The binder covered a largely nonpolar surface on the putative pyrroline-5-carboxylate reductase of Bifidobacterium minimum, where a helix lies beside several strands and charged side chains line the edges. All structures and outcomes described here were computed by structure prediction rather than measured, and real binding may differ.

Target sequence: MRFGFVGCGNMGGAILSGAISTGVLDKEHVAVFDVSPTVSRHWKDGGISVLGDDEQVTHWADIIILAVKPQDAVEALKQCGAGLDGKVLVSIVAGYSVVRLSRLVTGTPRILRVLPNTPALVREGAFAVSSDSDLRRDELGVVVGVLDALGIVELVPERLIDAVRAGAEKSREL

Starting minibinder, 69 residues: MDDDEREFFEILIEILENVGSFREAIEAFDKLEEFMEERERRDDGGSKREIRLFRFFRRFFLAQIFENN

Predicted starting complex, target first:
């Protein structure tokens, strides 16, 4: 199964680096695109396939990891285009619920929300993964398998992920 | 997901949706933890996973509060 990274900076890069170094993903099954020429050059120099734009990634991959900064997500999803149709879209972008993502995409991907806690350069990451997505069982198993190599994974209701973010925002308002 | 796990997640969601401050959230989590530990001691048997999940989410929630993204 081919993994495509749309955005591969801090968090996306940590996931990709960890997945390659643990051997859970092979370089030949990964392609990336990042709008930053510096980020793209870094991955190309590391032997990772770098494609020309977001849409090339979504056409090539079976599973797309959306790992852009929150301010870049709207434009990145627009640029992903129809290549998302029938694909898996795994989002680690803070502040974008499944409902919001589904309104922004062009096609009809199966969307999985993952809320990471810290970059996982070593096996100390934490990931809250939605348990009630429409991913197929084998698709979810592959994604969870990658994240398990990077840290602790807990499958939880999407509503709990939403509640964690809402509660955290209220709690910051001292 | 079994009925105990569903109940646990619903309690967490209710706490998070209804707390108005960091202090209220911490107090509610502390009381829930005490309740869950007492239930495990009474030979409930099925709460060990719930306590692990609770501790994961408390730590995860605190990290989300202090994250600068």
């Amino acid at each position: 199964m081919r993994f495509g990274f749309v955005g591969c900076g801090n968090m996306g890069g940590a996931i990709l680096s960890g997945a390659i170094s643990t051997g859970v993903l092979d370089k030949e099954h990964v392609a990336v695109f990042d709008v930053s020429p510096t980020v793209s050059r870094h991955w190309k120099d590391g032997g990772i396939s770098v494609l020309g734009d977001d849409e090339q990634v979504t056409h090539w991959a079976d599973i797309i990891i959306l790992a852009v900064k929150p301010q870049d997500a709207v434009e990145a999803l627009k640029q992903c285009g129809a290549g998302l149709d029938g694909k898996v879209l795994v989002s680690i972008v803070a502040g974008y619920s499944v409902v919001r993502l589904s309104r922004l995409v062009t096609g009809t991907p199966r969307i999985l929300r993952v809320l990471p806690n810290t970059p996982a350069l070593v096996r100390e990451g934490a990931f809250a993964v939605s348990s009630d997505s429409d991913l197929r069982r084998d698709e979810l198993g592959v994604v969870v398998g990658v994240l398990d190599a990077l840290g602790i994974v807990e499958l939880v209701p999407e509503r709990l992920i939403d509640a964690v973010r809402a509660g955290a925002e209220k709690s910051r308002e001292l | 997901m079994d009925d105990d796990e569903r109940e646990f997640f619903e309690i967490l969601i209710e706490i998070l949706e209804n707390v108005g401050s960091f202090r209220e959230a911490i107090e509610a989590f502390d009381k829930l933890e005490e309740f869950m530990e007492e239930r495990e001691r009474r030979d409930d048997g099925g709460s060990k996973r719930e306590i692990r999940l609770f501790r994961f989410f408390r730590r995860f929630f605190l990290a989300q509060i202090f994250e600068n993204n």

In the starting design, the binder's first helix laid Phe9, Ile13 and Leu16 along the target from Val156 to Val164. Its third helix set Phe56 and Phe60 against the strands, and Phe57 and Phe61 against the target helix. Binder Glu17 and Arg52 formed salt bridges with target Arg159 and Glu154, respectively. Throughout, residues numbered up to 69 are the binder's, and higher numbers are the target's.

## Variant 1

L16F/A63R was probably a better binder than the starting design, according to the prediction. Phe16, in the first helix, kept leucine's contacts with target Ala163 and Val164 and also reached Leu160. In the third helix, Arg63 hydrogen-bonded to the backbone of Asn117, which alanine had only grazed. Binder Arg49 also engaged Glu154 and Leu155, while Phe22 and Phe56 lost some packing. Both wider nonpolar coverage and new polar contacts may have helped. This variant became the current lead.

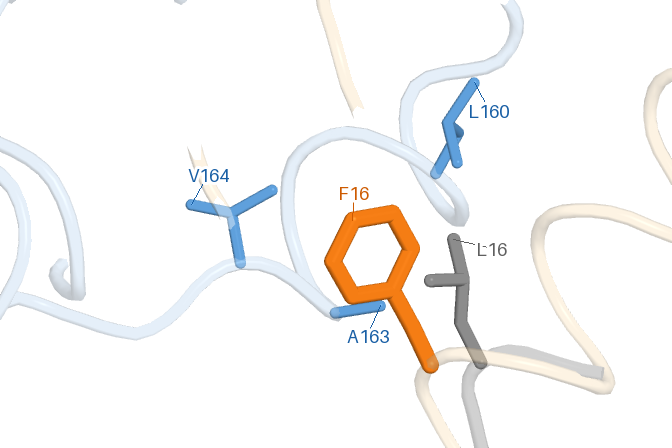
L16F beside target Leu160, Ala163 and Val164, with the old side chain gray, the new one orange and target residues blue. The close-ups each come from a single predicted structure, whose polar contacts are dashed; a bond that most other predictions lack is treated as absent in the text.

## Variant 2

Introducing I13Y/E17D/F56L/E67D gave much looser predicted binding. In the current lead, Ile13 rested on target Arg159 and Leu160, Glu17 paired with Arg159, Phe56 covered the strands around Ala126, and Glu67 had no stable contact. The variant could not be placed reliably. A bulky tyrosine or a shortened acid might have disturbed the fit near Arg159, but no mutation could be singled out.

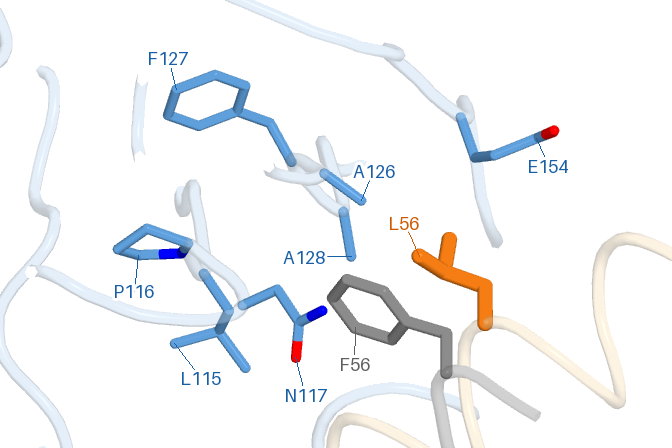
F56L near target Leu115, Asn117, Ala126 and Ala128.

## Variant 3

For L53I/R59D, the modelled interface bound far better. Both mutations lay in the third helix. Ile53 met target Glu154 and Val156 as leucine had, and Asp59, like arginine, only brushed Asn117. Binder Phe57 gained contact with Ile161, while Glu10 lost a salt bridge and Arg49 some packing. These small shifts did not explain so large a gain. Both mutations were carried forward.

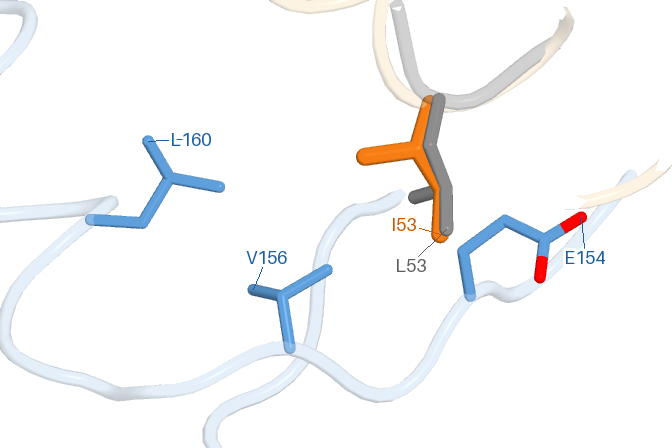
L53I with target Glu154, Val156 and Leu160.

## Variant 4

R49Q/F61R was likely a setback for predicted binding. Gln49 made a hydrogen bond to target Glu154, giving up arginine's salt bridge there and its bond to the Leu155 backbone. Arg61 hydrogen-bonded to Gly167 and Ser171 but lost the ring's packing against Ala168. The binder's Glu17 salt bridge also disappeared. The new polar contacts apparently did not repay these losses, and the current lead stood.

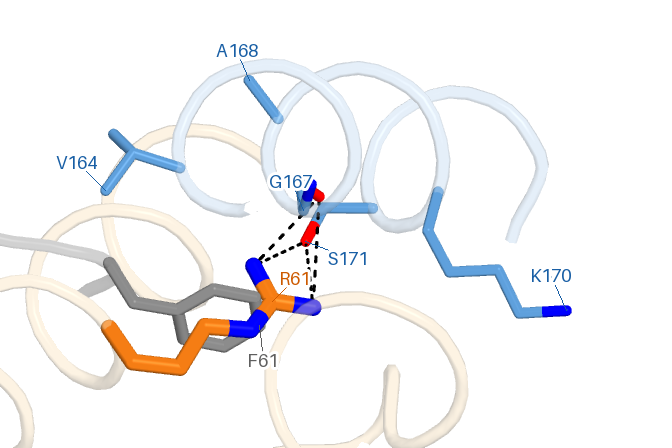
F61R facing target Gly167, Ala168 and Ser171.

## Variant 5

The computed effect of F9L/F16A on binding, judged against the current lead, was a reduction. Phe9 had covered target Val156, Pro157 and Leu160, whereas leucine held only Pro157. Ala16 scarcely reached the patch that its ring had occupied, and binder Phe61 lost contact with Gly167 and Ala168. Shrinking both side chains probably left the first helix underpacked around Leu160. Neither mutation was kept.

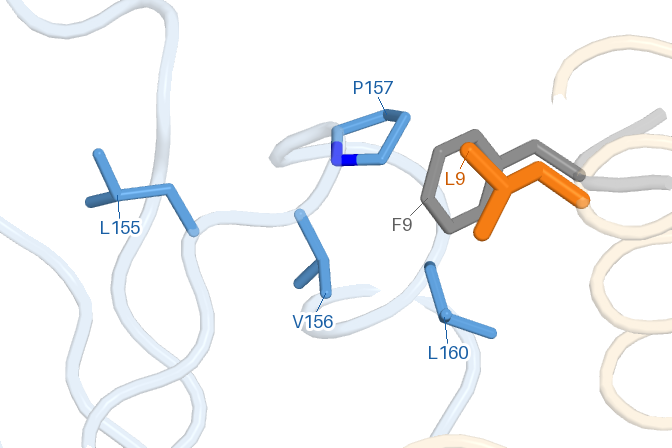
F9L beside target Val156, Pro157 and Leu160.

## Variant 6

I53K/F57Y was assessed, and the verdict was a large predicted loss. Ile53 had lain against target Glu154 and Val156, and Phe57 in a nonpolar pocket formed by Ala128, Val156, Leu160, Ile161 and Val164. No dependable binding mode emerged. Burying a charge or a hydroxyl in this region may have been costly, and the variant was dropped.

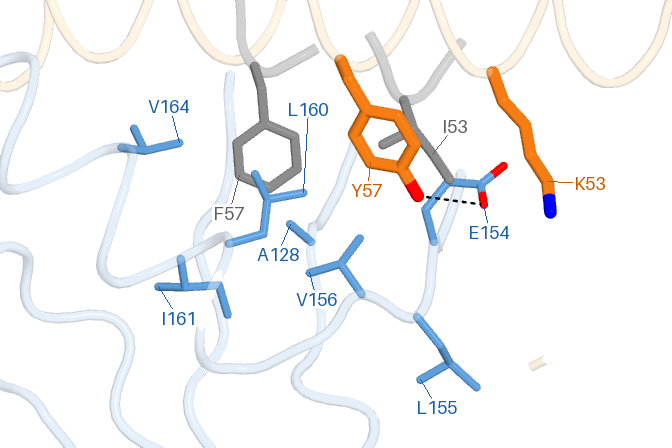
I53K/F57Y with target Ala128, Glu154, Val156, Leu160 and Ile161.

## Variant 7

D43G/F60L/Q64F/N68G was modelled as probably a better binder. Phe64, late in the third helix, gave up glutamine's hydrogen bond to target Arg165 but packed against Ala94, Val164 and Arg165 as well as Ala168. Leu60 preserved the contacts with Leu115 and Val164. Of the loop glycines, Gly43 made no stable contact and Gly68 only skimmed the target. Added nonpolar burial at position 64 was a plausible cause, though not an isolated one. All four mutations entered the current lead.

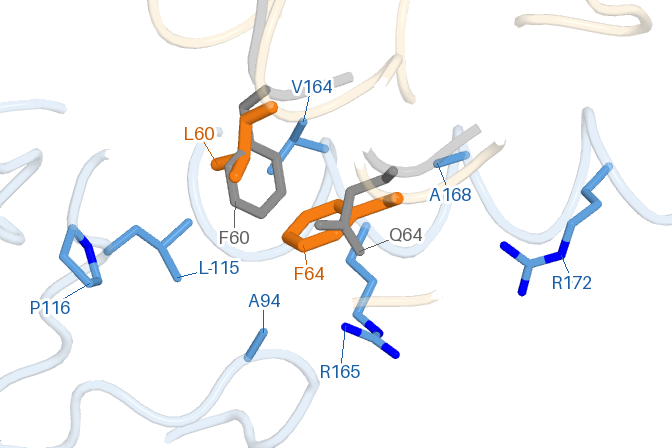
F60L/Q64F among target Ala94, Leu115, Val164, Arg165 and Ala168.

## Variant 8

With F9N/R52E/F56Y/F61Y introduced, much looser binding was expected. The three phenylalanines had covered mostly nonpolar patches around target Pro157, Ala126 and Ala168, and Arg52 had paired with Glu154. The new complex was too uncertain to interpret. Charge repulsion from Glu154 and added polarity at the packing sites could both have contributed. The current lead was retained.

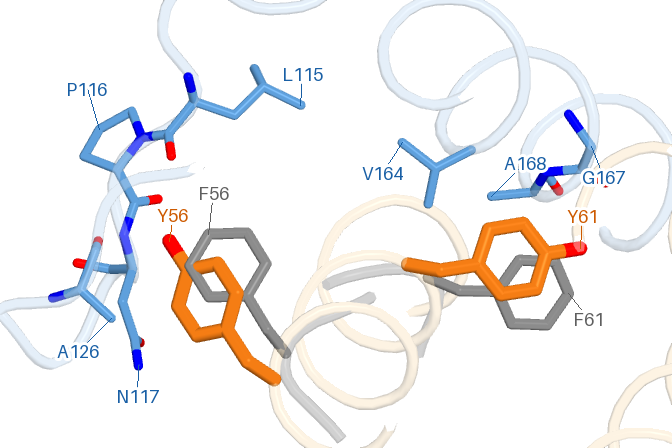
F56Y/F61Y, laid onto the earlier design's pose, near target Asn117, Ala126, Gly167 and Ala168.

## Variant 9

For F9I/E10Y/L12W/I13W, the interface was predicted to bind far worse. In the current lead, Phe9, Leu12 and Ile13 converged on target Leu160, and Glu10 was again paired with Arg159. The variant had no trustworthy placement and was discarded. Three new aromatic side chains may have overcrowded the first helix's binding face, and tyrosine could not supply the lost charge.

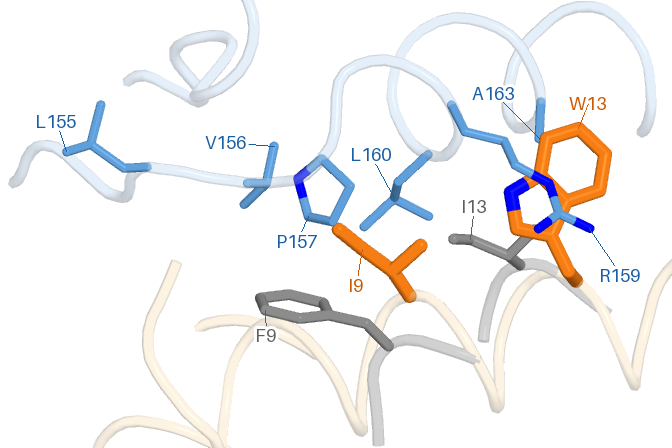
F9I/I13W, superimposed on the earlier design's pose, with target Pro157, Arg159 and Leu160.

## Variant 10

I13W/F57W was likely a major setback for modelled binding. Ile13 and Phe57 had flanked target Leu160 from the first and third helices, and with tryptophan at both sites the binder's position became uncertain. The indole rings were perhaps too large for these spaces, although either alone might have been responsible. Neither was kept.

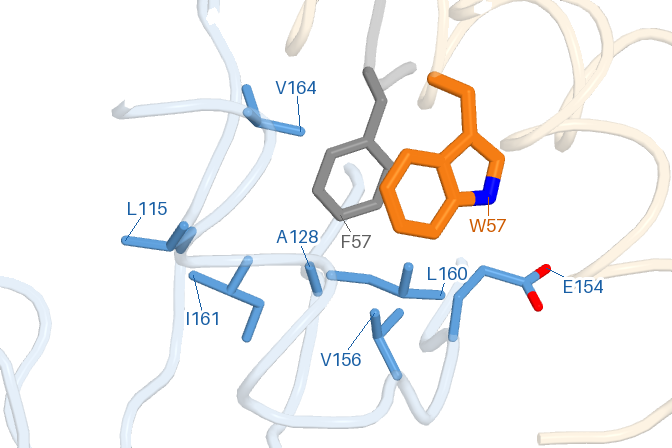
F57W among target Ala128, Val156, Leu160, Ile161 and Val164.

## Variant 11

Relative to the current lead, the effect of F9L/F57I/R63Y/F64W was a large reduction in predicted binding. Leu9 again held only target Pro157, and Ile57 kept Leu160 and Val164 but lost Ala128, Val156 and Ile161. Tyr63 made no lasting contact where arginine's had become marginal, and Trp64 exchanged Ala94 for Leu115. Reduced packing at positions 9 and 57 seemed the likeliest cause. The variant was set aside.

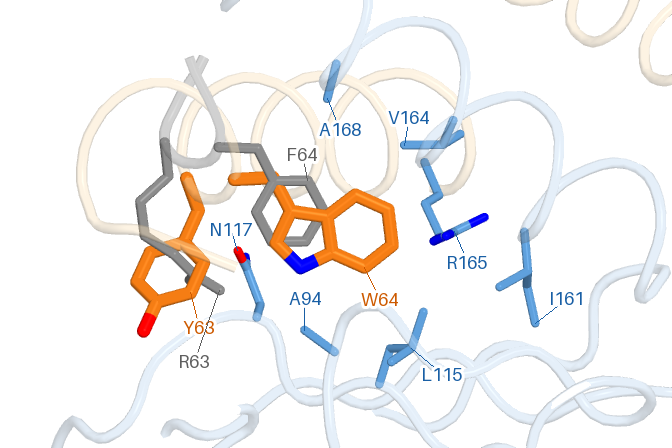
R63Y/F64W near target Ala94, Leu115, Asn117 and Arg165.

## Variant 12

The computed verdict on F9Y/E17F/F64M/N69Q was a loss. Tyr9 and Gln69 preserved their predecessors' contacts. Phe17 traded the salt bridge with target Arg159 for packing against Ala163 and Ala166, while Met64 lost Ala94 and a backbone hydrogen bond to Arg172. These losses may have outweighed new contacts from binder Arg63 and Ile65. The current lead was unchanged.

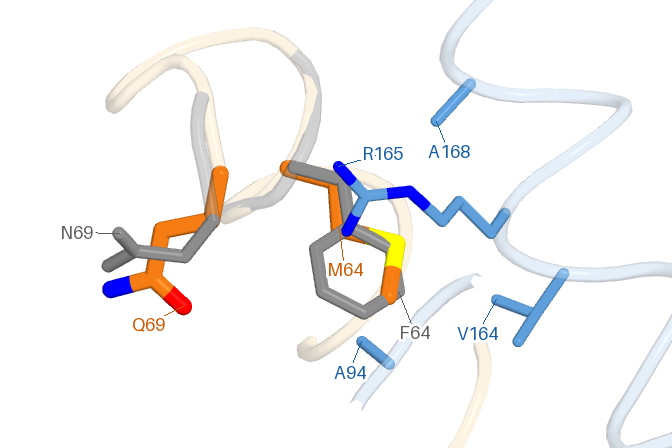
F64M/N69Q with target Ala94, Val164, Arg165 and Ala168.

## Variant 13

S21N/F56M was probably a neutral change in predicted binding. Loop residue 21 stayed at the fringe, near target Ser171. Met56 kept Ala126, Phe127 and Ala128 and reached Glu154 in place of Pro116 and Asn117. This suggested that a flexible nonpolar chain could stand in for the ring on the strands, but the variant was not adopted.

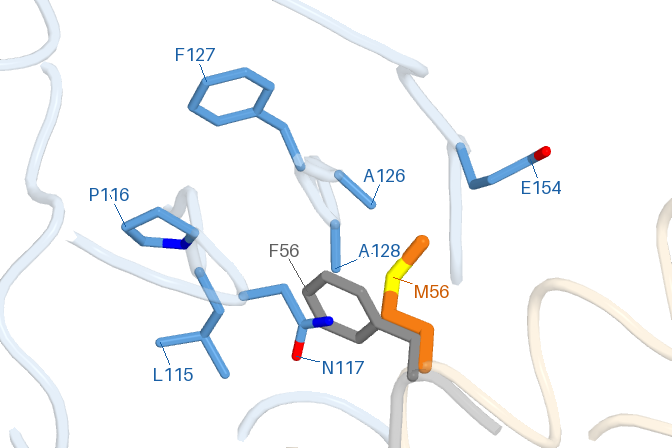
F56M over target Ala126, Phe127, Ala128 and Glu154.

## Variant 14

Introducing F9W/R63M led to looser modelled binding. Trp9 touched target Val156, Pro157 and Leu160, just as phenylalanine had. Met63 grazed only Thr118, whereas arginine had also brushed Pro116 and Asn117. The contacts offered little explanation for the decline, and neither mutation was retained.

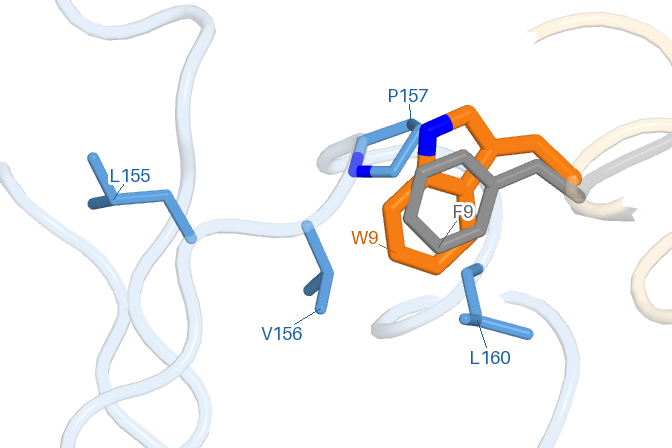
F9W against target Val156, Pro157 and Leu160.

## Variant 15

For F9N/R49N, the computed interface bound far worse. Asn9 kept target Pro157 but lost Val156 and Leu160. Asn49 hardly reached Glu154, forfeiting the salt bridge and the hydrogen bond to the Leu155 backbone. Short, neutral amides seemed unable to replace either a nonpolar ring or a long cation along this stretch. The current lead stood.

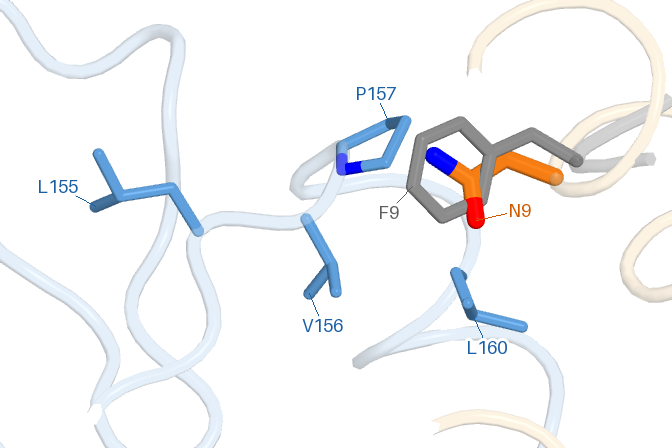
F9N near target Leu155, Val156, Pro157 and Leu160.

## Variant 16

L60V/N69Q was likely a wash for predicted affinity. Val60 maintained contact with target Leu115 and Val164 and added Asn117, while the terminal Gln69 lost a backbone hydrogen bond to Arg165. Position 60 appeared to tolerate a smaller aliphatic side chain, though opposing effects could have cancelled. The mutations were not carried forward.

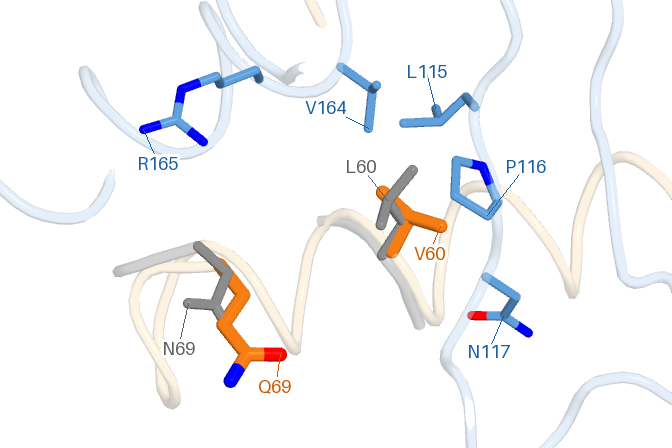
L60V/N69Q with target Leu115, Asn117, Val164 and Arg165.

## Variant 17

The expected effect of F57Y/G68K on binding, against the current lead, was a large reduction. Tyr57 still met target Ala128, Leu160 and Val164 but no longer Val156 or Ile161. Lys68, like glycine, only skimmed Arg172. A hydroxyl in the nonpolar pocket would also account for variant 6, although a new positive charge near the target's arginines may have contributed. The variant was dropped.

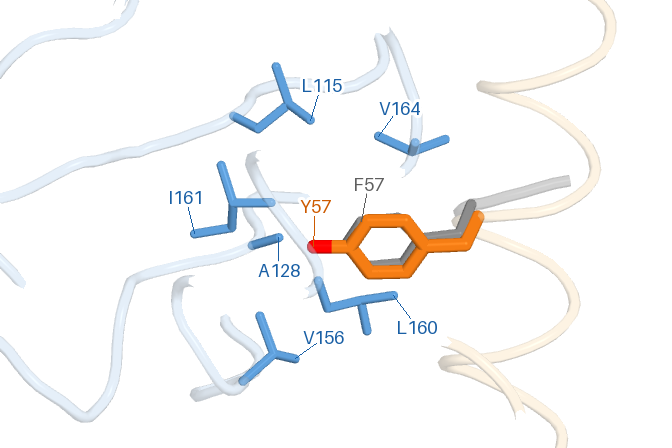
F57Y among target Ala128, Val156, Leu160, Ile161 and Val164.

## Variant 18

F56L/I65V was assessed, and the verdict was a predicted gain. Leu56 retained target Asn117, Ala126 and Ala128 while releasing Pro116 and Phe127. Val65 stayed on Ala168 and packed against Arg172 in place of a backbone hydrogen bond. Binder Phe64 also lost its bond to Arg172, but Val19 reached Lys170, Phe61 reached Ser171, and Arg63 bonded to the Pro116 backbone. The smaller side chains may have let their neighbours settle closer, and F56L alone now seemed unlikely to explain variant 2. Both mutations were kept.

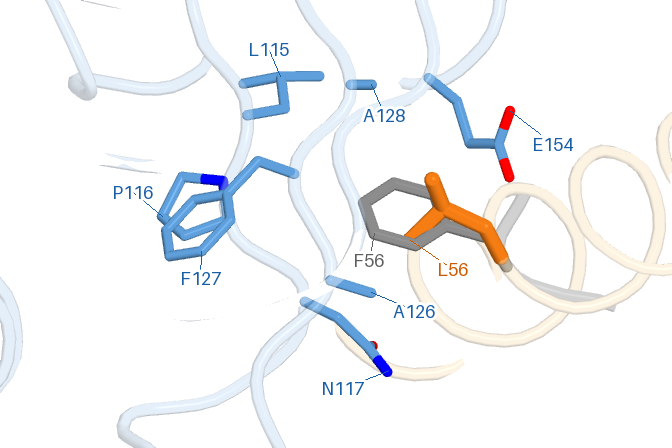
F56L over target Pro116, Asn117, Ala126, Phe127 and Ala128.

## Resulting design

Variant 18 was the best overall and was predicted to bind far better than the starting design, with a confidently modelled interface. It carried L16F/D43G/L53I/F56L/R59D/F60L/A63R/Q64F/I65V/N68G.

Final sequence: MDDDEREFFEILIEIFENVGSFREAIEAFDKLEEFMEERERRGDGGSKREIRIFRLFRDLFLRFVFEGN

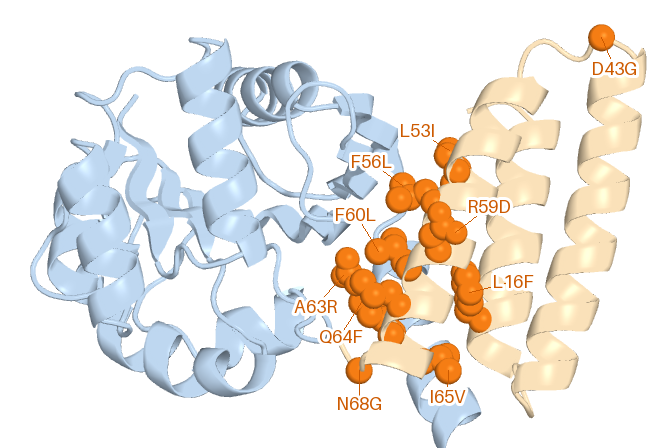
The final complex, with the target pale blue, the binder pale orange and side chains that differ from the start shown as orange spheres.

The predictions favored a closely fitted nonpolar face centred on target Leu160 and Val164, although every variant combined mutations, so individual preferences remain inferences. That face used phenylalanine at binder positions 9, 16, 57, 61 and 64, supported by Ile13 and Ile53. Smaller aliphatic residues sufficed at positions 56 and 60 over the strands, and at 65 beside the target helix. At the edges, the favored designs kept complementary charges, with binder Arg49 and Arg52 facing target Glu154 and binder Glu17 facing target Arg159. The predictions disfavored variants that replaced Phe9 or Phe57, even with other aromatics, put a large ring at position 13, made the nonpolar face more polar, or removed those charged side chains.